Designing a nanobody against a Sphingopyxis DUF6894 protein

The starting design is a 118-residue nanobody (VHH) that has no well-defined position on its target, a DUF6894 domain-containing protein from Sphingopyxis. Every structure and binding effect described here is computed rather than measured.

The target sequence: MPQYFFNTSNGSPHIDDAGMELPDISAARREAIRYGGSLLSDDPEMVMQDNGLRIDVVDEAGSRCFAVRVTIED

The starting nanobody: EVQLVESGGGLVQAGGSLRLSCAASGSFSHTLSQRWYRQAPGKQRELVASITLFGSTKYVDSVKGRFTISRDNAENTLYLQMNSLKPEDTAVYYCWDKVLLVSPAEYWGQGTQVTVSS

Backbone model:
């Protein structure tokens, strides 16, 4: 199965060096949404930083597949 | 899969210091948060300190200013620096790790005994 990496940032990067085997990019999108929701539930303060919360999903080749961004908009 | 092993406990005089370590056998890449808990004889397990993915920390009031939680991602190790120890800090100390994208999501260590003599 393809492997996807879920790199997070709230201004400071956190690189996913473990990855997760998922069947396709649709599965990776669902997991990225669940991952972001879990992060927000545990620590809402992470979106209070500059640039908000960002999850960049990359594949085994290092190519960026998509990103999830959560921000506070006034 | 994450396996957690605590070390650094022992017997210490009141006013002394100890540093607890919790070595993880996995990567912290999917770690949501890590915590130290303690359980004194005859009491329920209580939260002592927590640290989140981006380094935000929280402490129970009774240890603020005395205990410091920290993490070394390169060594996959969680620490608890305990200063100015009191007899009421006597307990088994457990590390706890919540990991996303896996099941089960929560992992506990086996615990390390801390005994503070008066």
């Amino acid at each position: 199965m393809p492997q996807y990496f879920f790199n997070t940032s709230n201004g400071s990067p956190h690189i996913d060096d473990a990855g997760m085997e998922l069947p396709d990019i649709s599965a990776a999108r669902r997991e990225a949404i669940r991952y972001g929701g879990s992060l927000l539930s545990d620590d809402p303060e992470m979106v209070m930083q500059d640039n908000g919360l960002r999850i960049d999903v990359v594949d085994e080749a290092g190519s960026r597949c998509f990103a999830v961004r959560v921000t506070i908009e006034d | 899969e994450v396996q957690l092993v605590e070390s650094g406990g022992g017997l210490v005089q009141a006013g002394g210091s100890l540093r607890l370590s919790c070595a993880a056998s996995g990567s912290f890449s999917h770690t949501l948060s890590q915590r130290w808990y303690r359980q004194a004889p005859g009491k329920q397990r209580e939260l002592v300190a927590s640290i989140t993915l981006f380094g935000s920390t929280k402490y129970v009031d009774s240890v603020k200013g005395r205990f410091t939680i920290s993490r070394d991602n390169a060594e996959n190790t969680l620490y608890l620096q305990m200063n100015s120890l009191k007899p009421e800090d006597t307990a088994v100390y457990y590390c706890w790790d919540k990991v996303l994208l896996v099941s089960p999501a929560e992992y506990w260590g086996q615990g390390t005994q801390v005994t503070v003599s008066s």

Numbering runs sequentially along each chain and follows no antibody scheme. All swaps are in the binder, and each mutant is made from, and compared with, the current lead, meaning the best design so far.

1. Leu101Phe, in CDR3, leaves predicted affinity about where it was. An aromatic ring offers more flat hydrophobic surface than leucine, but the nanobody cannot be placed reliably with either residue, so there are no trustworthy contacts to compare. The starting design remains the current lead.

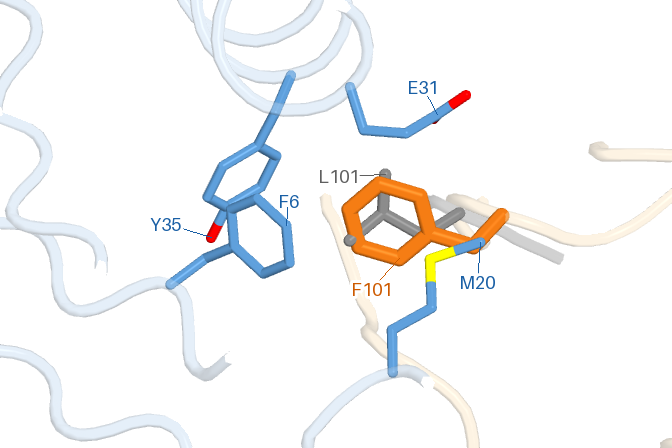
Leu101Phe is shown near target Phe6, Met20, Glu31 and Tyr35, with the old side chain in gray, the new one in orange and the target's residues in blue. In every panel, a dashed line is a polar contact in that particular model; a bond that most other predictions lack is treated as absent in the text.

2. Thr31Arg/Leu101Phe/Val102Leu is expected to be a stronger binder, and becomes the current lead. The nanobody now settles into a defined position. Arg31 in CDR1 grazes target Tyr35 and Leu39, while Leu102 in CDR3 makes a backbone hydrogen bond to target Arg34, so both loops reach the same helical stretch. Phe101 has no consistent partner. Since Leu101Phe did little alone, the gain probably needs at least one of the other swaps, but their shares cannot be separated.

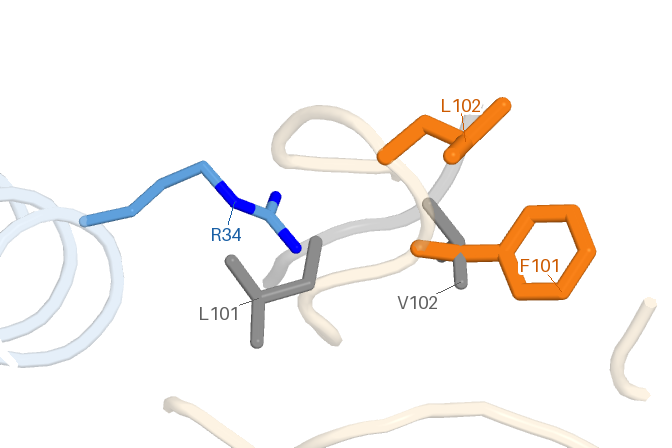
Leu101Phe and Val102Leu are shown with target Arg34, the old binder laid onto the new pose.

3. Arg31Trp/Leu53Thr is predicted to bind far more weakly. In the current lead, binder Leu53 in CDR2 rests against target His14 and Leu39, and Arg31 lies lightly against the helix. The mutant loses its defined placement altogether. Threonine may be too short and polar to replace the leucine, or tryptophan may fit poorly where a flexible, charged arginine was.

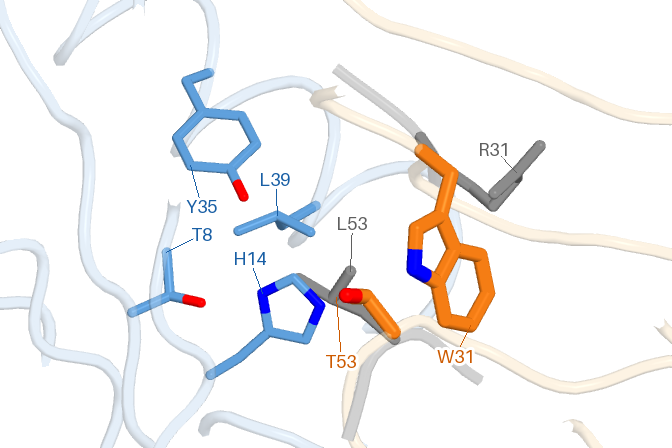
Leu53Thr and Arg31Trp appear with target Thr8, His14, Tyr35 and Leu39.

4. His30Gly/Ser33Thr, both in CDR1, is favored by the calculation and is carried forward. His30 lay against target Phe6 and Tyr35 and hydrogen-bonded to Glu31, whereas glycine only brushes Tyr35. Thr33 keeps the serine's hydrogen bond to target Asp42. Nearby, binder Ser29 trades target Met20 for Gly19 and a hydrogen bond to Asp16, and binder Arg31 gains a backbone hydrogen bond to target Tyr35. The gain comes even though binder Lys98 loses its salt bridge to Asp42 and binder Leu100 its contact with Ser38. Glycine plausibly lets the loop settle more comfortably, although Thr33 may also contribute.

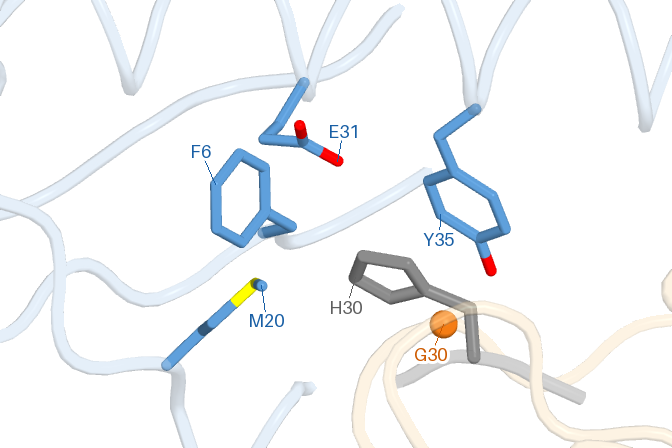
His30Gly is shown beside target Phe6, Met20, Glu31 and Tyr35.

5. For Gly30Tyr/Arg31Tyr/Phe54Asn, predicted affinity is much lower. In the current lead, Phe54 in CDR2 covers a broad patch made of the target's Thr8, Ser9, Asn10, His14, Met46 and Leu53. The mutant replaces that ring with a small polar amide and puts two rings into CDR1, and no reliable arrangement of the complex remains. The change in either loop could be responsible.

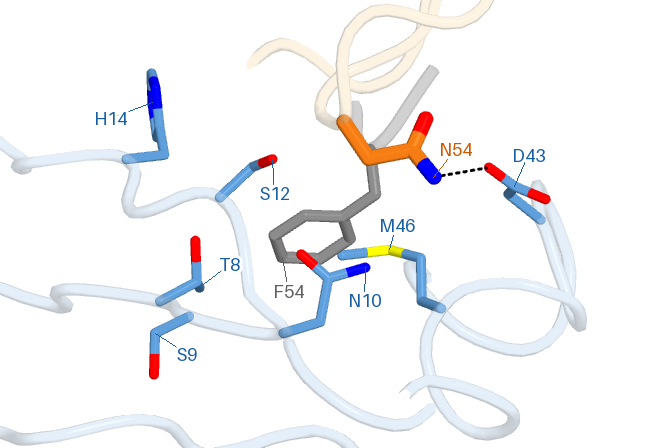
Phe54Asn is shown with target residues including Thr8, Asn10, His14 and Met46.

6. Leu100Tyr underperforms in silico. This CDR3 leucine lies against target Arg34 and Tyr35, and tyrosine keeps both while also reaching Ser38. The contacts do not explain the loss, but they do show that touching more of the target need not improve a design.

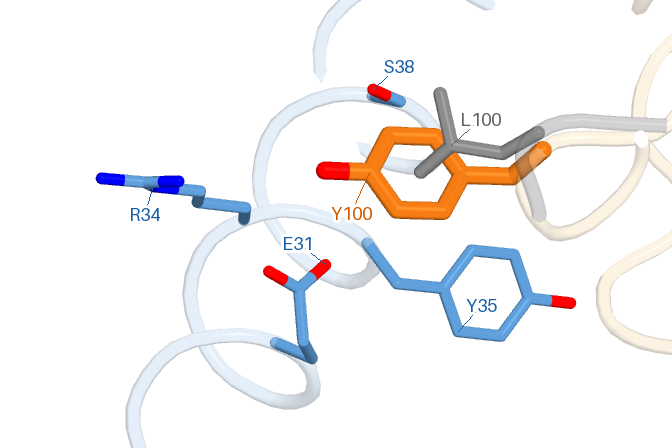
Leu100Tyr appears beside target Glu31, Arg34, Tyr35 and Ser38.

7. The calculation strongly disfavors Ser29Asn/Phe54Leu. Asn29 loses the serine's hydrogen bond to target Asp16 and only skims the target loop at Ala18, Gly19 and Met20. Leu54 retains the target's Thr8, Asn10 and Met46 but gives up its Ser9, His14 and Leu53. New contacts from binder Leu53 to target Thr8 and from binder Leu100 to target Ser38 evidently do not compensate. A polar anchor and a packing surface are disturbed together, so neither can take the blame alone.

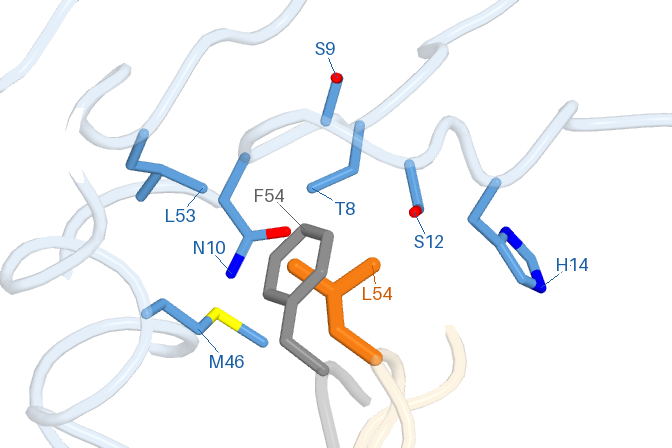
Phe54Leu is shown with the target's Thr8, Ser9, Asn10, Ser12, His14, Met46 and Leu53.

8. Leu32Phe is expected to be a weaker binder. The CDR1 leucine sits against Tyr35, Ser38 and Leu39, on one face of the target helix. Phenylalanine leaves Tyr35 and reaches along that face to Asp42. Binder Thr52 and Ser56 both lose their hydrogen bonds to target Asp43, and binder Leu100 slips from Arg34 to Ser38. A hydrogen bond does appear between binder Ser27 and target Asp17, but the larger ring seems to push the neighboring loops out of register.

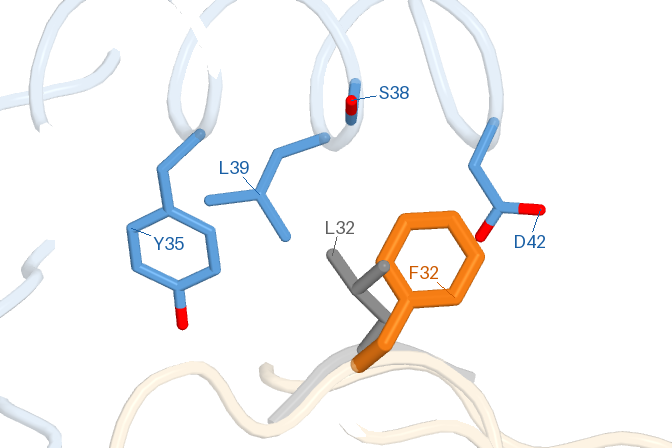
Leu32Phe is drawn with target Tyr35, Ser38, Leu39 and Asp42.

9. Leu100Tyr/Pro104Val is predicted to bind about as tightly as the current lead, and is not kept. This time Tyr100 contacts target Met20, Glu31, Arg34 and Tyr35 and hydrogen-bonds to Glu31. Val104 just reaches target Ser38, where proline had no lasting contact. Binder Lys98 regains its salt bridge to Asp42, but binder Ser56 loses its bond to Asp43, and binder Phe101 comes away from target Phe6 and Glu31. Set beside mutant 6, this suggests that replacing the rigid proline helps CDR3 accommodate the tyrosine.

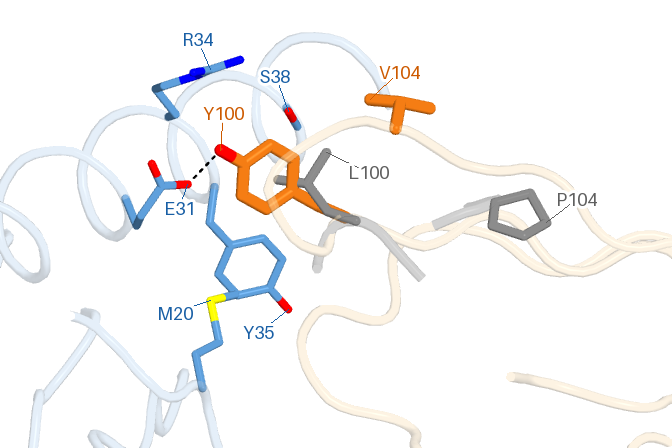
Leu100Tyr and Pro104Val are shown with target Met20, Glu31, Arg34, Tyr35 and Ser38.

10. With Val99Ile, predicted affinity is higher, and this mutant becomes the current lead. Neither residue at this CDR3 position makes a sustained contact with the target, so the interface offers no direct explanation. The extra carbon may improve packing within the nanobody and support the adjacent Leu100 and Phe101, though that is conjecture.

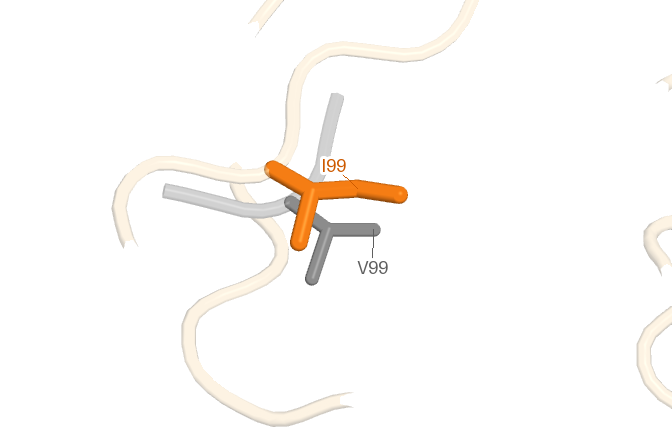
Val99Ile is shown with no target residue close enough to be drawn.

11. Phe54Ala/Ser56Thr performs about the same in silico, so the current lead stays. Of the patch that Phe54 covered, alanine keeps only target Met46. Thr56 preserves the hydrogen bond to target Asp43, and binder Leu53 picks up target Thr8. It is surprising that so much packing can go at no net cost. Threonine or the neighboring leucine may compensate, but in this setting the ring is dispensable.

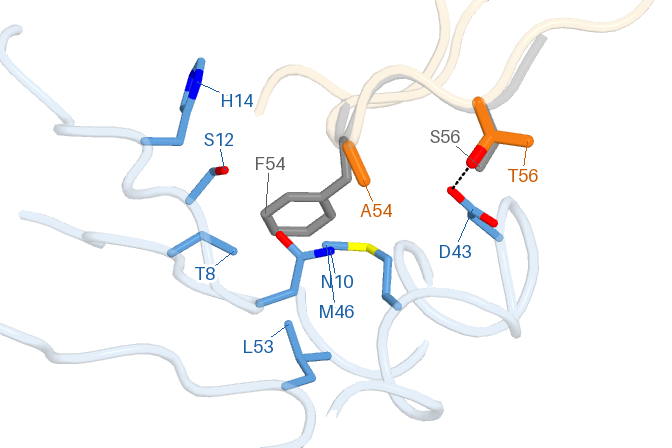
Phe54Ala and Ser56Thr appear with target residues including Thr8, Asn10, Asp43 and Met46.

12. Phe54Ser/Ser56Ile is expected to be a far weaker binder. The nanobody adopts a different pose, with Ser54 hydrogen-bonding to target Glu31 and Ile56 lying against target Leu22. CDR2 has thus left both Asp43 and the patch around Met46. Unlike the previous pair, this one makes position 54 polar and removes the hydroxyl at 56, and either change might unseat the loop.

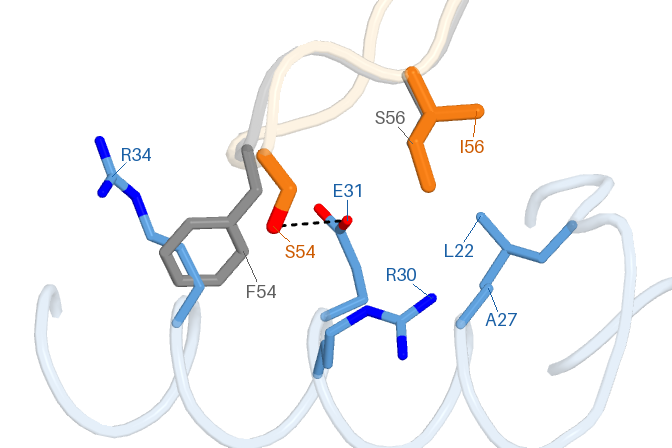
Phe54Ser and Ser56Ile are shown with target Leu22, Ala27, Arg30, Glu31 and Arg34, the old binder laid onto the new pose.

13. Phe54Ile is disfavored by the calculation. Isoleucine holds the target's Asn10 and Met46 but loses its Thr8, Ser9 and Leu53, while the binder's own Leu53 again picks up Thr8. Lost packing cannot be the whole story, because alanine lost more and was tolerated alongside Thr56. Perhaps a side chain branched close to the backbone fits poorly here, or perhaps Thr56 was offsetting a real cost.

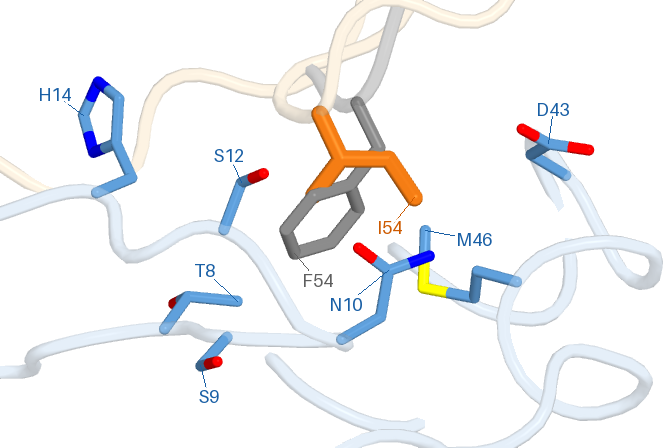
Phe54Ile is drawn with target residues including Thr8, Ser9, Asn10 and Met46.

14. Ser27Tyr/Gly30Asn/Leu53Phe underperforms badly in silico. In the current lead, binder Ser27 and Gly30 make only glancing contact with target Ala18 and Tyr35 respectively, and binder Leu53 fits against target His14 and Leu39. The mutant can no longer be placed with confidence. All three swaps add bulk, so crowding is a reasonable guess, though its location is unknown.

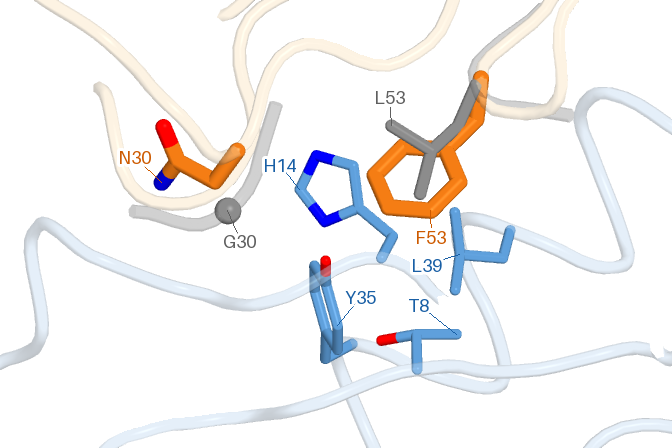
Leu53Phe and Gly30Asn appear with target Thr8, His14, Tyr35 and Leu39.

15. Arg31Gly/Phe54Leu is predicted to bind much more weakly. Gly31 keeps the backbone hydrogen bond to target Tyr35, and Leu54 keeps the ring's partners except for target Leu53. Such small changes in contact hardly account for so large a drop. A second consecutive glycine may leave CDR1 too flexible, or arginine's charge may suit this rather acidic target. Leu54 also featured in mutant 7, however, and may carry a cost of its own.

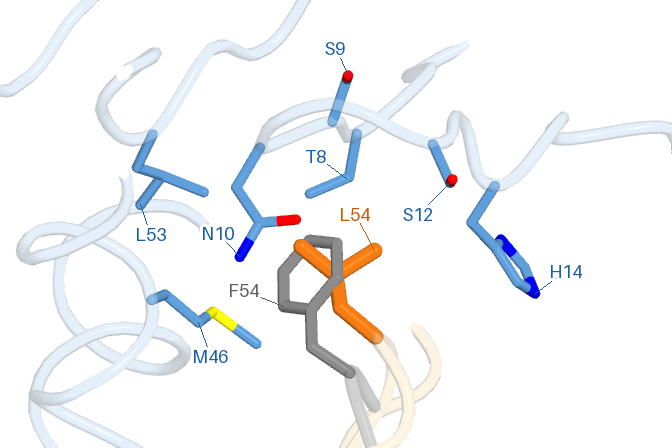
Phe54Leu is shown among the target's Thr8, Ser9, Asn10, Ser12, His14, Met46 and Leu53.

16. Ser29Phe gives a far lower predicted affinity. Serine's hydrogen bond to target Asp16 and its contact with Gly19 give way to a ring lying against target Phe6, Asp16, Met20 and Tyr35. Binder Phe101, which already uses much of that surface, loses Phe6 and gains Arg34. The likely costs are a carboxylate deprived of its partner and two rings competing for one site. Asn29 lost the same hydrogen bond in mutant 7.

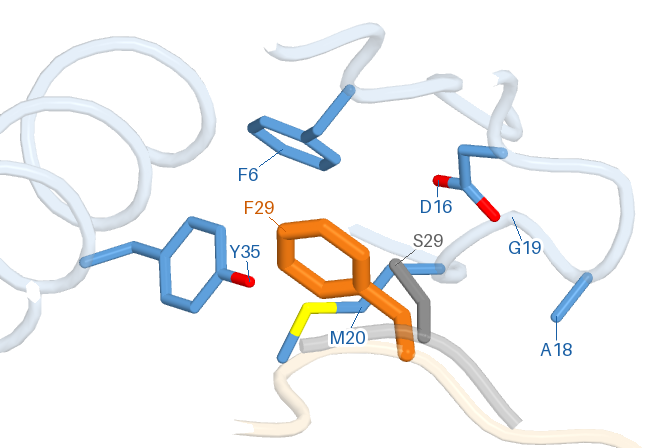
Ser29Phe is drawn with target Phe6, Asp16, Ala18, Gly19, Met20 and Tyr35.

17. Gly30Met/Arg31Met is heavily disfavored by the calculation. Met31 retains the backbone hydrogen bond to target Tyr35 but has no charge. Where glycine made almost no contact, Met30 reaches target Phe6, Met20, Glu31 and Tyr35. These are the very partners of binder Phe101, which again shifts from Phe6 toward Arg34. Competition for that surface is plausible, although the loss of arginine could matter as much.

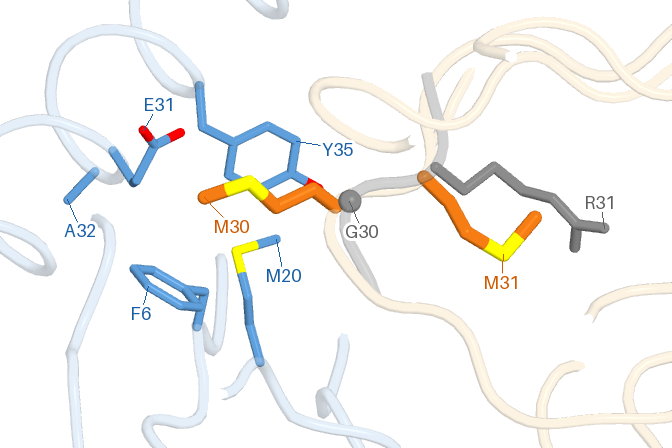
Gly30Met and Arg31Met are shown with target Phe6, Met20, Glu31, Ala32 and Tyr35.

18. Phe28Val/Ser56Gly/Phe101Arg is expected to be a much weaker binder. Position 28 stays peripheral, with valine skimming target Asp16 as well as Ala18. Gly56 has no hydroxyl to offer target Asp43, and that bond disappears. Arg101 only grazes target Met20 and Glu31, leaving Phe6 and Tyr35 and forming no salt bridge with the glutamate. The swaps at 56 and 101 look the more damaging, but neither is tested alone.

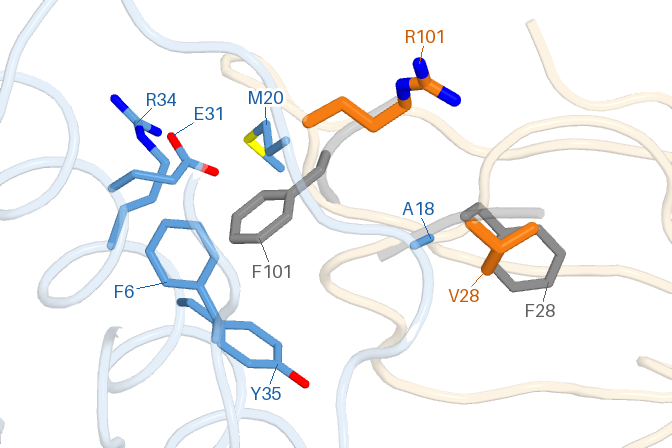
Phe101Arg and Phe28Val appear with target Phe6, Ala18, Met20, Glu31, Arg34 and Tyr35.

The best design overall is mutant 10, which carries His30Gly/Thr31Arg/Ser33Thr/Val99Ile/Leu101Phe/Val102Leu. It is predicted to bind far more tightly than the starting nanobody, and its interface is modelled with moderate confidence.

Its sequence: EVQLVESGGGLVQAGGSLRLSCAASGSFSGRLTQRWYRQAPGKQRELVASITLFGSTKYVDSVKGRFTISRDNAENTLYLQMNSLKPEDTAVYYCWDKILFLSPAEYWGQGTQVTVSS

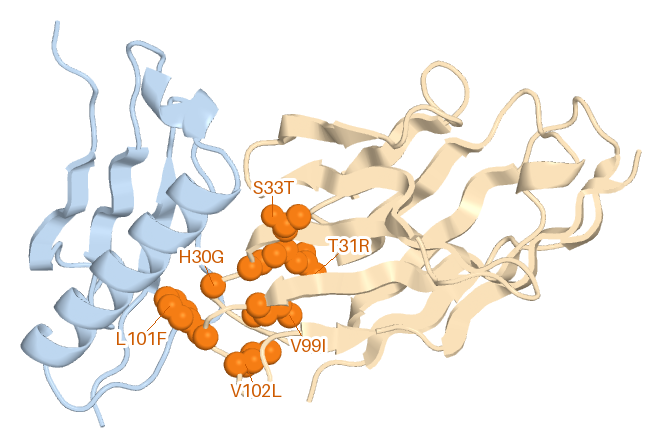
The whole final complex is shown with the target in pale blue, the binder in pale orange and the side chains that differ from the start as orange spheres.

The predictions favor a binder that lays moderately sized hydrophobic side chains along the target helix from Arg34 to Leu39. Binder Leu32, Leu53 and Leu100 do this, and an aromatic swap alone at 32 or 100 lowers predicted affinity. Rings are better placed on the flanking patches, with binder Phe101 against target Phe6, Met20, Glu31 and Tyr35, and binder Phe54 near target Thr8, Asn10 and Met46. Position 54 has some latitude, since alanine paired with Thr56 does about as well, although isoleucine does not.

Around this core, the calculation prefers small hydroxyl side chains facing the target's aspartates: Ser29 to Asp16, Thr33 to Asp42, and Thr52 and Ser56 to Asp43. It also favors Gly30 followed by Arg31, though that evidence comes only from combined swaps, and Ile99, which makes no lasting contact with the target. The changes to avoid, on these predictions, are adding bulk at 29 or 30, removing the hydroxyls that meet the aspartates, and enlarging a side chain simply to touch more of the target.